Student: This site on a DUF59 domain-containing protein from Archaea mixes oily side chains with arginines and acids, across helix, strand and loop. How does a nanobody cover the oily parts while accommodating the charges?

The target is: MSRKKRDYAARNLARILKERTDPHGYPMNDEGIVRRLTISDEGDVKMWLKPKMAHCPCCLHDMLLLKEEIGSQRGVSSVKFKIVDIPGSEEWDAALS

The starting nanobody is: QVQLQESGGGLVEAGGSLRLSCLGSGLTDDNAKRGWFRQAPGKEREFVASIRLILGSTNYADSVKGRFTISRDNAKNTVYLQMSSLKPEDTAVYYCAGGVEPPDYVWGQGTQVTVSS

Co-folded model of the target and the binder:
Amino acid sequence: MSRKKRDYAARNLARILKERTDPHGYPMNDEGIVRRLTISDEGDVKMWLKPKMAHCPCCLHDMLLLKEEIGSQRGVSSVKFKIVDIPGSEEWDAALS
Amino acid sequence: QVQLQESGGGLVEAGGSLRLSCLGSGLTDDNAKRGWFRQAPGKEREFVASIRLILGSTNYADSVKGRFTISRDNAKNTVYLQMSSLKPEDTAVYYCAGGVEPPDYVWGQGTQVTVSS
């Protein structure tokens, strides 16, 4: 059953990230934005994200909405974002925790 | 650890088709790439195609766009390279690769593709 939970989570994430754009029009599944993604058999999602701009309050707000949307999906037990490769990433991590 | 096994290579006439397979294990919790490279005699190994295992996005070398299609079957842990409209210059040993970036790629043993005129 836990393998099916991961499979549901993976399909839902792929759909959401393909269909969604960031506030600047980039698709959310872009390799420059989603740098790494793991999903455990228990549905624990971890995403390493690089915002296109280091100072973008709209982008931060959009990532909060994205986190909530992913967290509501079948197969997803938890969501954790880690911001990478920008100055001030620790402040982003705190805001998204 | 990724372990990769290629199959499906062979001899084919120009204009023909082949489907290569890459059976892999060990990459289940990472949005790692799986890809194909090729190496012709006397040339450097070159990129052919890649696919992200979870997100499914693909990338192709310009020389194969429109002729080759990479795909995956998650249930079988297998990545495919469908090659169509083959040309003699496609003749090479084709390698499956897995992992994130060089030099950390894991390579299969290679499968020979020979396209005759």
């Amino acid at each position: 059953m836990s393998r099916k939970k991961r499979d549901y989570a993976a399909r839902n994430l792929a759909r959401i990230l393909k269909e969604r754009t960031d506030p600047h029009g980039y698709p959310m599944n872009d390799e420059g934005i989603v740098r790494r993604l793991t999903i455990s058999d228990e549905g624990d999602v971890k995403m390493w994200l690089k915002p296109k701009m280091a100072h973008c309050p709209c982008c931060l707000h959009d990532m909060l909405l994205l986190k909530e949307e992913i967290g509501s999906q079948r197969g997803v037990s938890s969501v954790k974002f880690k911001i990478v490769d920008i100055p001030g990433s620790e402040e982003w991590d705190a805001a998204l925790s | 650890q990724v372990q990769l096994q290629e199959s499906g290579g062979g001899l084919v006439e120009a204009g023909g088709s082949l489907r290569l397979s890459c059976l892999g294990s060990g990459l289940t919790d990472d949005n790692a790439k799986r890809g194909w490279f090729r190496q012709a005699p006397g040339k450097e190994r070159e990129f052919v195609a890649s696919i992200r295992l979870i997100l499914g996005s693909t990338n192709y070398a310009d020389s194969v766009k429109g002729r080759f299609t990479i795909s995956r079957d998650n249930a079988k842990n297998t990545v495919y390279l469908q090659m169509s409209s083959l040309k003699p210059e496609d003749t090479a040993v084709y390698y499956c690769a897995g992992g994130v970036e060089p030099p950390d790629y894991v390579w299969g043993q290679g499968t020979q593709v020979t396209v005759s005129s």

Tutor: We can follow swaps in its binding loops, the CDRs, numbering sequentially along each chain rather than by an antibody scheme. All structures and outcomes here come from comparing computed models, not from measurement. The start, our first running best, has no reliable placement on the target.

Student: Is the target predicted to be held more firmly with T28V, D29E and D30Y in CDR1, plus R52L in CDR2?

Tutor: No, less firmly. Three polar side chains become more hydrophobic, but neither design docks convincingly, so contacts cannot explain why.

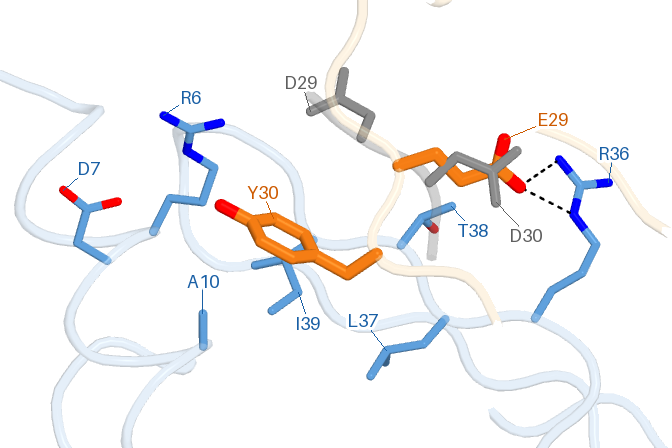
D29E and D30Y near target R6, L37 and I39, with old side chains gray, new ones orange and target residues blue. Only one of the repeated predictions is pictured each time, with dashes for its possible hydrogen bonds; the description keeps to bonds found in a majority of the models.

Student: How does D29N, D30H and N31V, all in CDR1, stack up against the running best?

Tutor: Behind it in predicted binding. Two negative charges go, yet the placement stays uncertain.

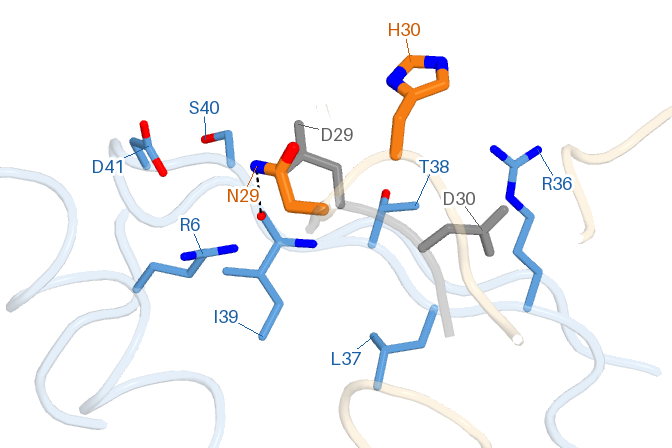
D29N and D30H near target R6 and R36 through D41.

Student: Do D29V, N31K and K33R in CDR1 leave modelled binding unchanged?

Tutor: No, it goes down. The loop becomes more positive, again without dependable contacts to interpret.

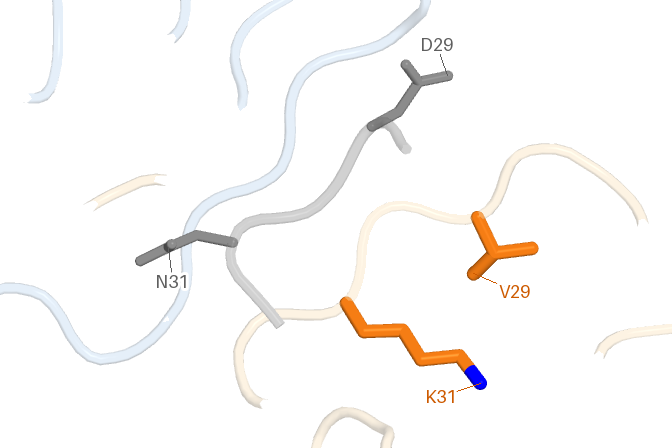
D29V and N31K, with the old binder laid onto the new pose and no target residue close enough to draw.

Student: What happens to expected affinity with D30Y and N31L in CDR1 and R52K in CDR2?

Tutor: It falls. An aromatic ring, a leucine and a shorter basic side chain still leave the binder unsettled.

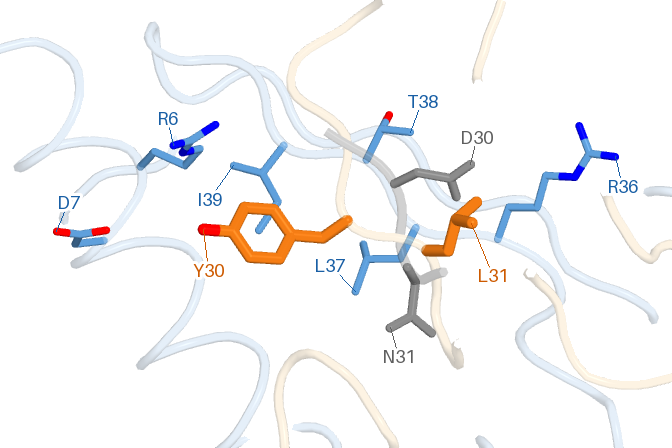
D30Y and N31L near target R6, R36, L37 and I39.

Student: Would D29V, D30Y and A32D in CDR1, with R52H in CDR2, give a firmer predicted hold?

Tutor: Yes, firmer, and this becomes the running best. A pose emerges: binder D32 rests against target R36 and L37 and hydrogen-bonds to the L37 backbone, including a backbone-to-backbone bond. Binder H52 also meets L37, while V29 and Y30 only graze the target around I39. CDR1 seems to have found a strand edge to pair with. D29V and D30Y each appeared in losing steps, so the combination may matter.

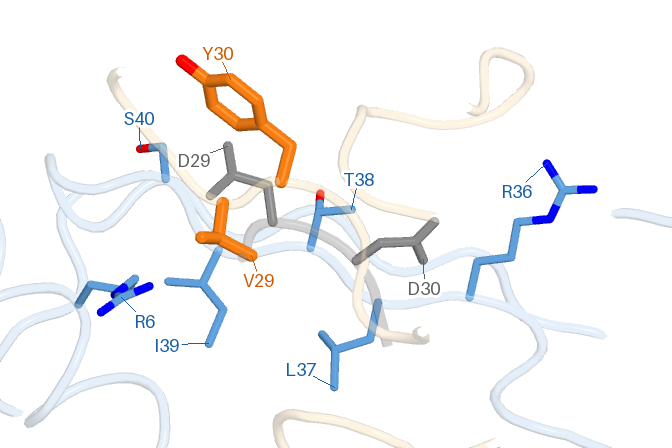
D29V and D30Y near target R6 and R36 through S40.

Student: How does N31R in CDR1, with H52R and I54F in CDR2, compare?

Tutor: Far ahead in predicted binding, so all three carry forward. The restored binder R52 trades target L37 for a hydrogen bond to the N29 backbone and contact with E31. Binder F54 keeps the isoleucine's contacts with target L37 and I39 and also reaches A10, plausibly covering more oily surface. Binder L55 shifts from target N29 to L37.

There are possible costs: binder D32 loses target R36 and one bond to L37, and position 31, which only brushed the strand, now puts a positive charge beside R36. No swap can claim the gain alone.

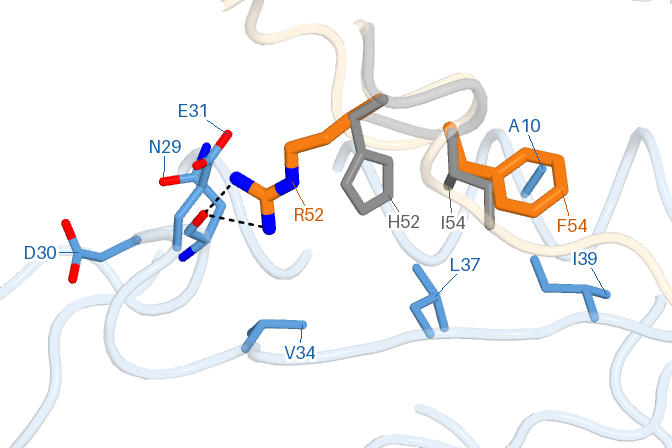
I54F and H52R near target A10, N29, E31, L37 and I39.

Student: Is modelled binding unchanged by T28N in CDR1, with F54L and L55I in CDR2?

Tutor: No, it drops sharply, and the pose becomes unreliable. Binder T28 had a backbone bond with target D41, F54 covered A10, L37 and I39, and L55 lay against A14, L17 and L37. Both CDR2 replacements remain hydrophobic, so shape may matter as well as oiliness.

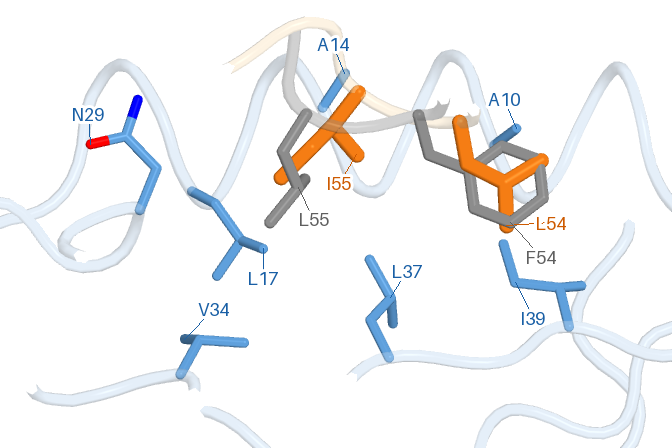
L55I and F54L near target A10, A14, L17, L37 and I39.

Student: What becomes of expected affinity with L27I and Y30W in CDR1 and L55F in CDR2?

Tutor: It falls a long way. Binder I27 gains a backbone hydrogen bond to target R6, where leucine just grazed D41. Binder W30 keeps tyrosine's contact with target R6 and backbone bond to I39. But binder F55 leaves target A14, L17 and L37 for N29 and V34, F54 trades I39 for L13, and R52 switches its bond from N29 to V34. Perhaps the ring cannot fit the leucine's place and displaces CDR2.

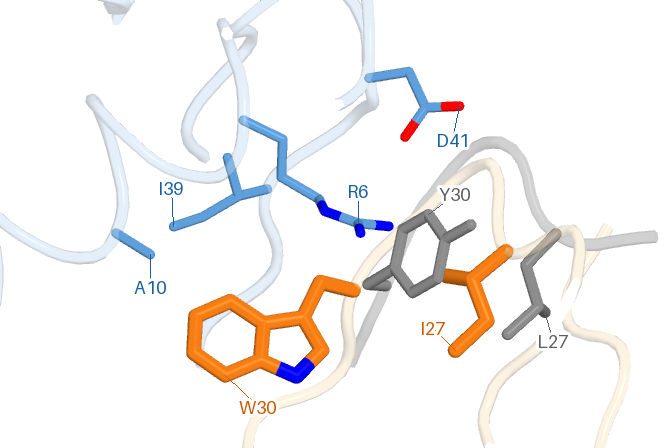
Y30W and L27I near target R6, A10, I39 and D41.

Student: I'm curious whether Y30Q in CDR1, with F54W and S57R in CDR2, tightens the predicted grip.

Tutor: No, it is much looser, despite new contacts. Binder R57 forms a salt bridge with target D30 and leans on E31, which serine scarcely reached. Binder W54 adds target T38, and V29 engages R6. However, binder Q30, while keeping its backbone bond, trades target R6 for S40, L55 loses A14, and R52 again switches to V34. The additions apparently don't repay those changes.

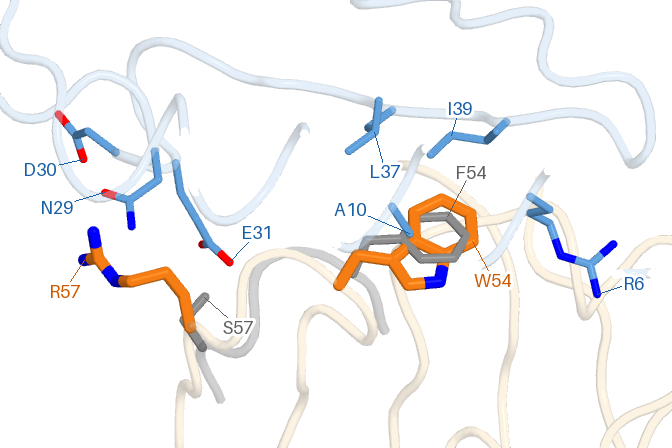
F54W and S57R near target A10, D30, E31, L37 and I39.

Student: Where does a variant with Y30F in CDR1, R52Y and F54V in CDR2, and E101L in CDR3 stand?

Tutor: Far behind in predicted binding, with no trustworthy pose. Binder E101 had no consistent contact to lose. Likelier causes are removing the binder's positive charge beside target E31 and shrinking its ring over A10, L37 and I39 to a valine.

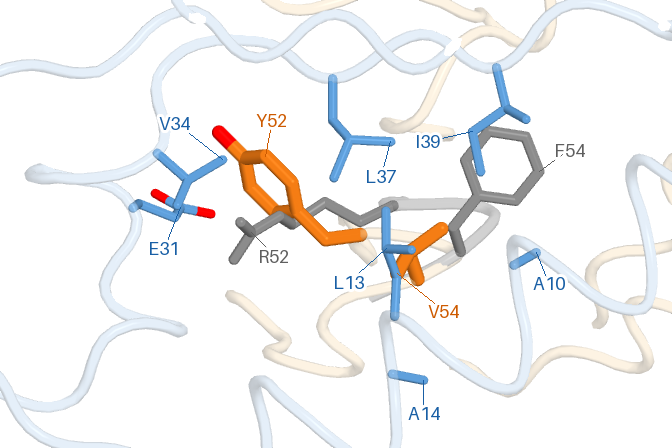
F54V and R52Y near target A10, E31, L37 and I39.

Student: Do L27I in CDR1, R52Y in CDR2 and Y105L in CDR3 leave computed binding as it is?

Tutor: No, it goes down steeply, and docking becomes uncertain. Binder L27 and Y105 made little or no steady contact, so suspicion falls on losing R52, whose charge and hydrogen-bond donors suit the target loop at N29 and E31. The other swaps could still affect loop shape.

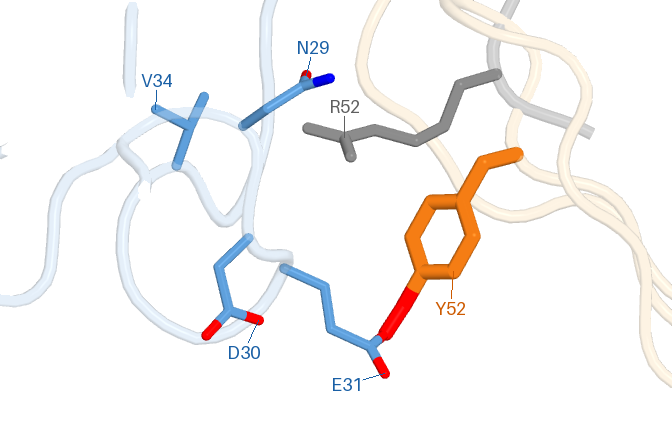
R52Y near target N29, D30, E31 and V34.

Student: What happens to predicted affinity with L27F in CDR1, and L55I and S57R in CDR2?

Tutor: It falls heavily, with no clear pose. Binder L27 and S57 were peripheral, whereas L55 sat against target A14, L17 and L37. Isoleucine branches nearer the backbone and may fit poorly there, though it is never tried alone.

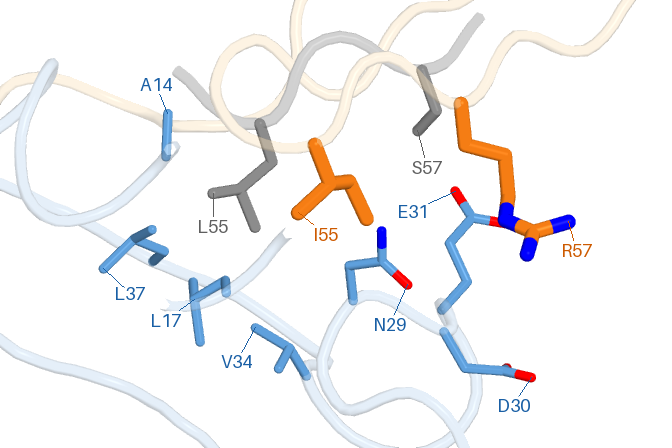
L55I and S57R near target A14, L17, E31 and L37.

Student: Is the modelled hold firmer with Y30F, R31G and D32P in CDR1?

Tutor: No, far weaker, and the placement turns doubtful. Glycine removes the binder's like charge near target R36, but adds flexibility. Proline lacks a backbone NH, so it may disrupt the pairing of binder D32 with target L37. Position 30, which lay against target R6, also loses its hydroxyl.

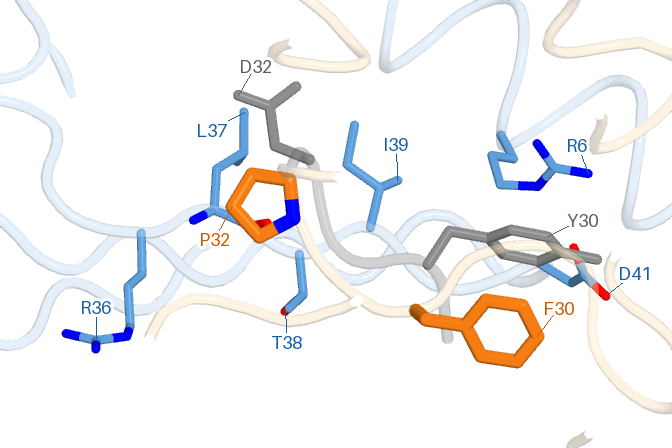
Y30F and D32P near target R6, R36, L37 and I39, with the variant laid onto the earlier design's pose.

Student: How does Y30W and D32S in CDR1, with F54V and L55Y in CDR2, measure up?

Tutor: Far behind on predicted binding, without a dependable pose. Both CDR1 positions paired with the target strand, and both CDR2 positions covered its hydrophobic patch. With all four changed, the blame can't be apportioned.

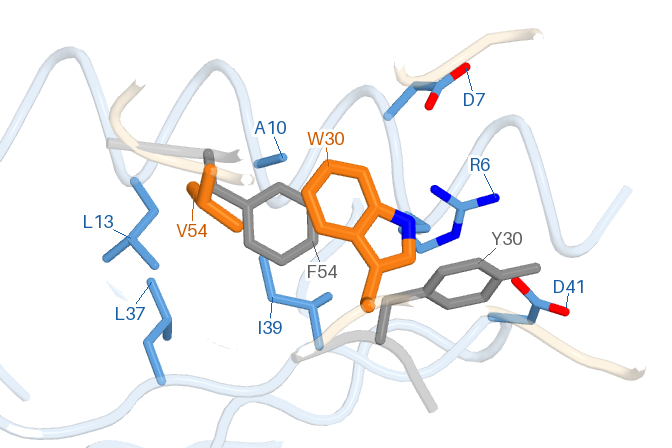
Y30W and F54V near target R6, A10, L37 and I39, with the variant laid onto the earlier design's pose.

Student: Do R31N in CDR1, S57G in CDR2 and E101S in CDR3 leave expected binding unchanged?

Tutor: No, it goes up, making this the running best. The restored binder N31 lightly touches target L37 and T38, without the like charge beside R36. Binder G57 gives up serine's faint contact with target E31, and S101 brushes R35, where glutamate had no steady partner. Relief of repulsion is plausible, but the step doesn't isolate it.

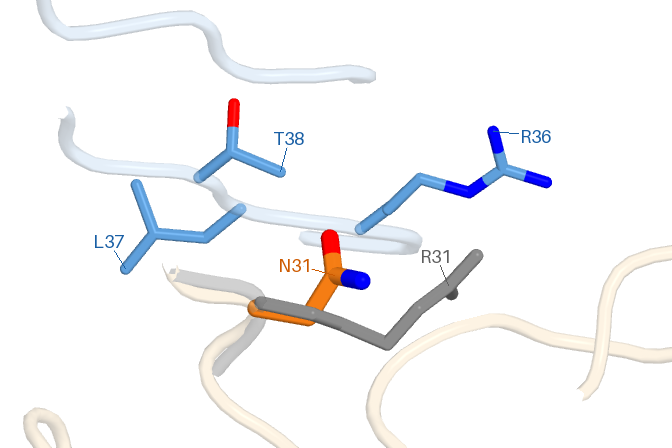
R31N near target R36, L37 and T38.

Student: What do T28H and D32Y in CDR1, with S101Y in CDR3, do to computed affinity?

Tutor: It falls greatly, and the pose is no longer credible. Binder T28 and D32 made backbone bonds with target D41 and L37, while S101 hardly reached R35. Bulky rings may crowd that close pairing, even though the bonds belong to the backbone.

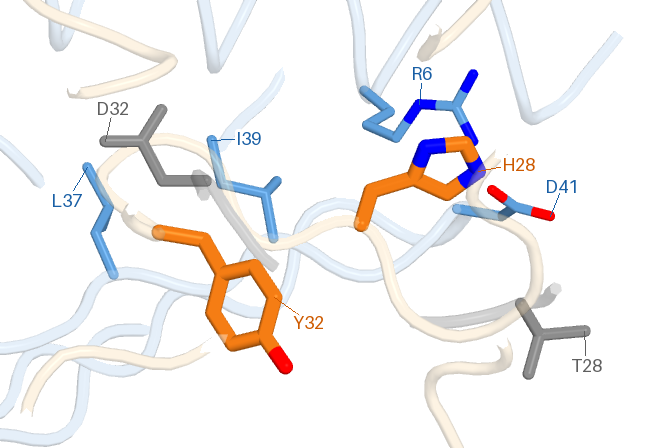
D32Y and T28H near target R6, L37, I39 and D41.

Student: Would L27I in CDR1, with R52G and F54R in CDR2, bind more firmly in the model?

Tutor: No, far less firmly, with no settled placement. Binder L27 was marginal, but glycine cannot replace R52's bond to target N29 or the salt bridge it now makes with E31. Arginine at binder position 54 puts a charge where a ring covered target A10 and I39, probably a poor match.

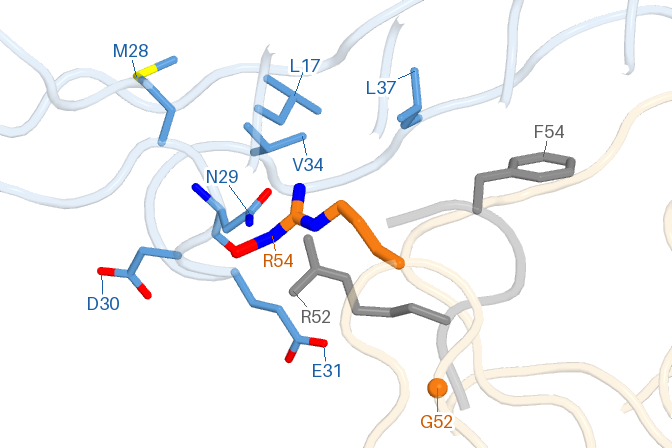
F54R and R52G near target L17, N29, E31 and L37.

Student: Which design is best overall?

Tutor: The one carrying D29V, D30Y, A32D, I54F, S57G and E101S. It is predicted to bind far better than the start, with moderate confidence in its interface.

Its sequence is: QVQLQESGGGLVEAGGSLRLSCLGSGLTVYNDKRGWFRQAPGKEREFVASIRLFLGGTNYADSVKGRFTISRDNAKNTVYLQMSSLKPEDTAVYYCAGGVSPPDYVWGQGTQVTVSS

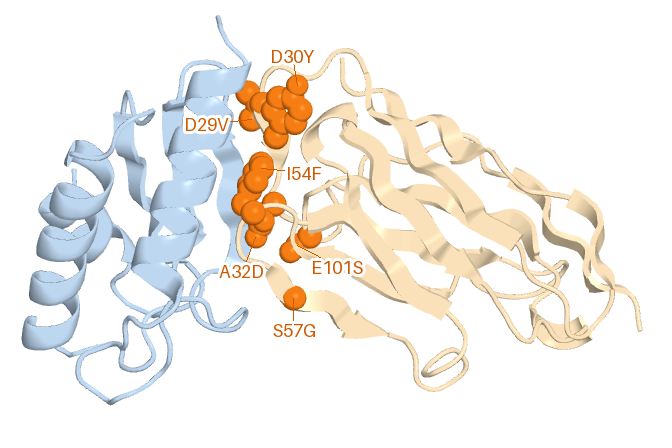
The whole final complex, with the target pale blue, the binder pale orange and side chains that differ from the start as orange spheres.

Student: So what does this target want from a binder?

Tutor: The predictions favor a CDR1 that pairs with the target backbone: binder T28 with D41, Y30 with I39 and D32 with L37. Binder V29 rests on target T38, and Y30's ring on R6 and D41.

They favor closely fitted hydrophobic side chains in CDR2: phenylalanine at binder 54 over target A10 and I39, and leucine at 55 against L13, A14, L17 and L37.

Around that patch, they favor complementary charges. Binder R52 and K33 form salt bridges with target E31, and binder D104 forms one with R36, against which binder V100 also rests.

They argue against proline or bulky rings at binder 32, reshaping 54 or 55, losing R52, and possibly a positive charge at 31. Since every step combines swaps, these preferences remain inferences.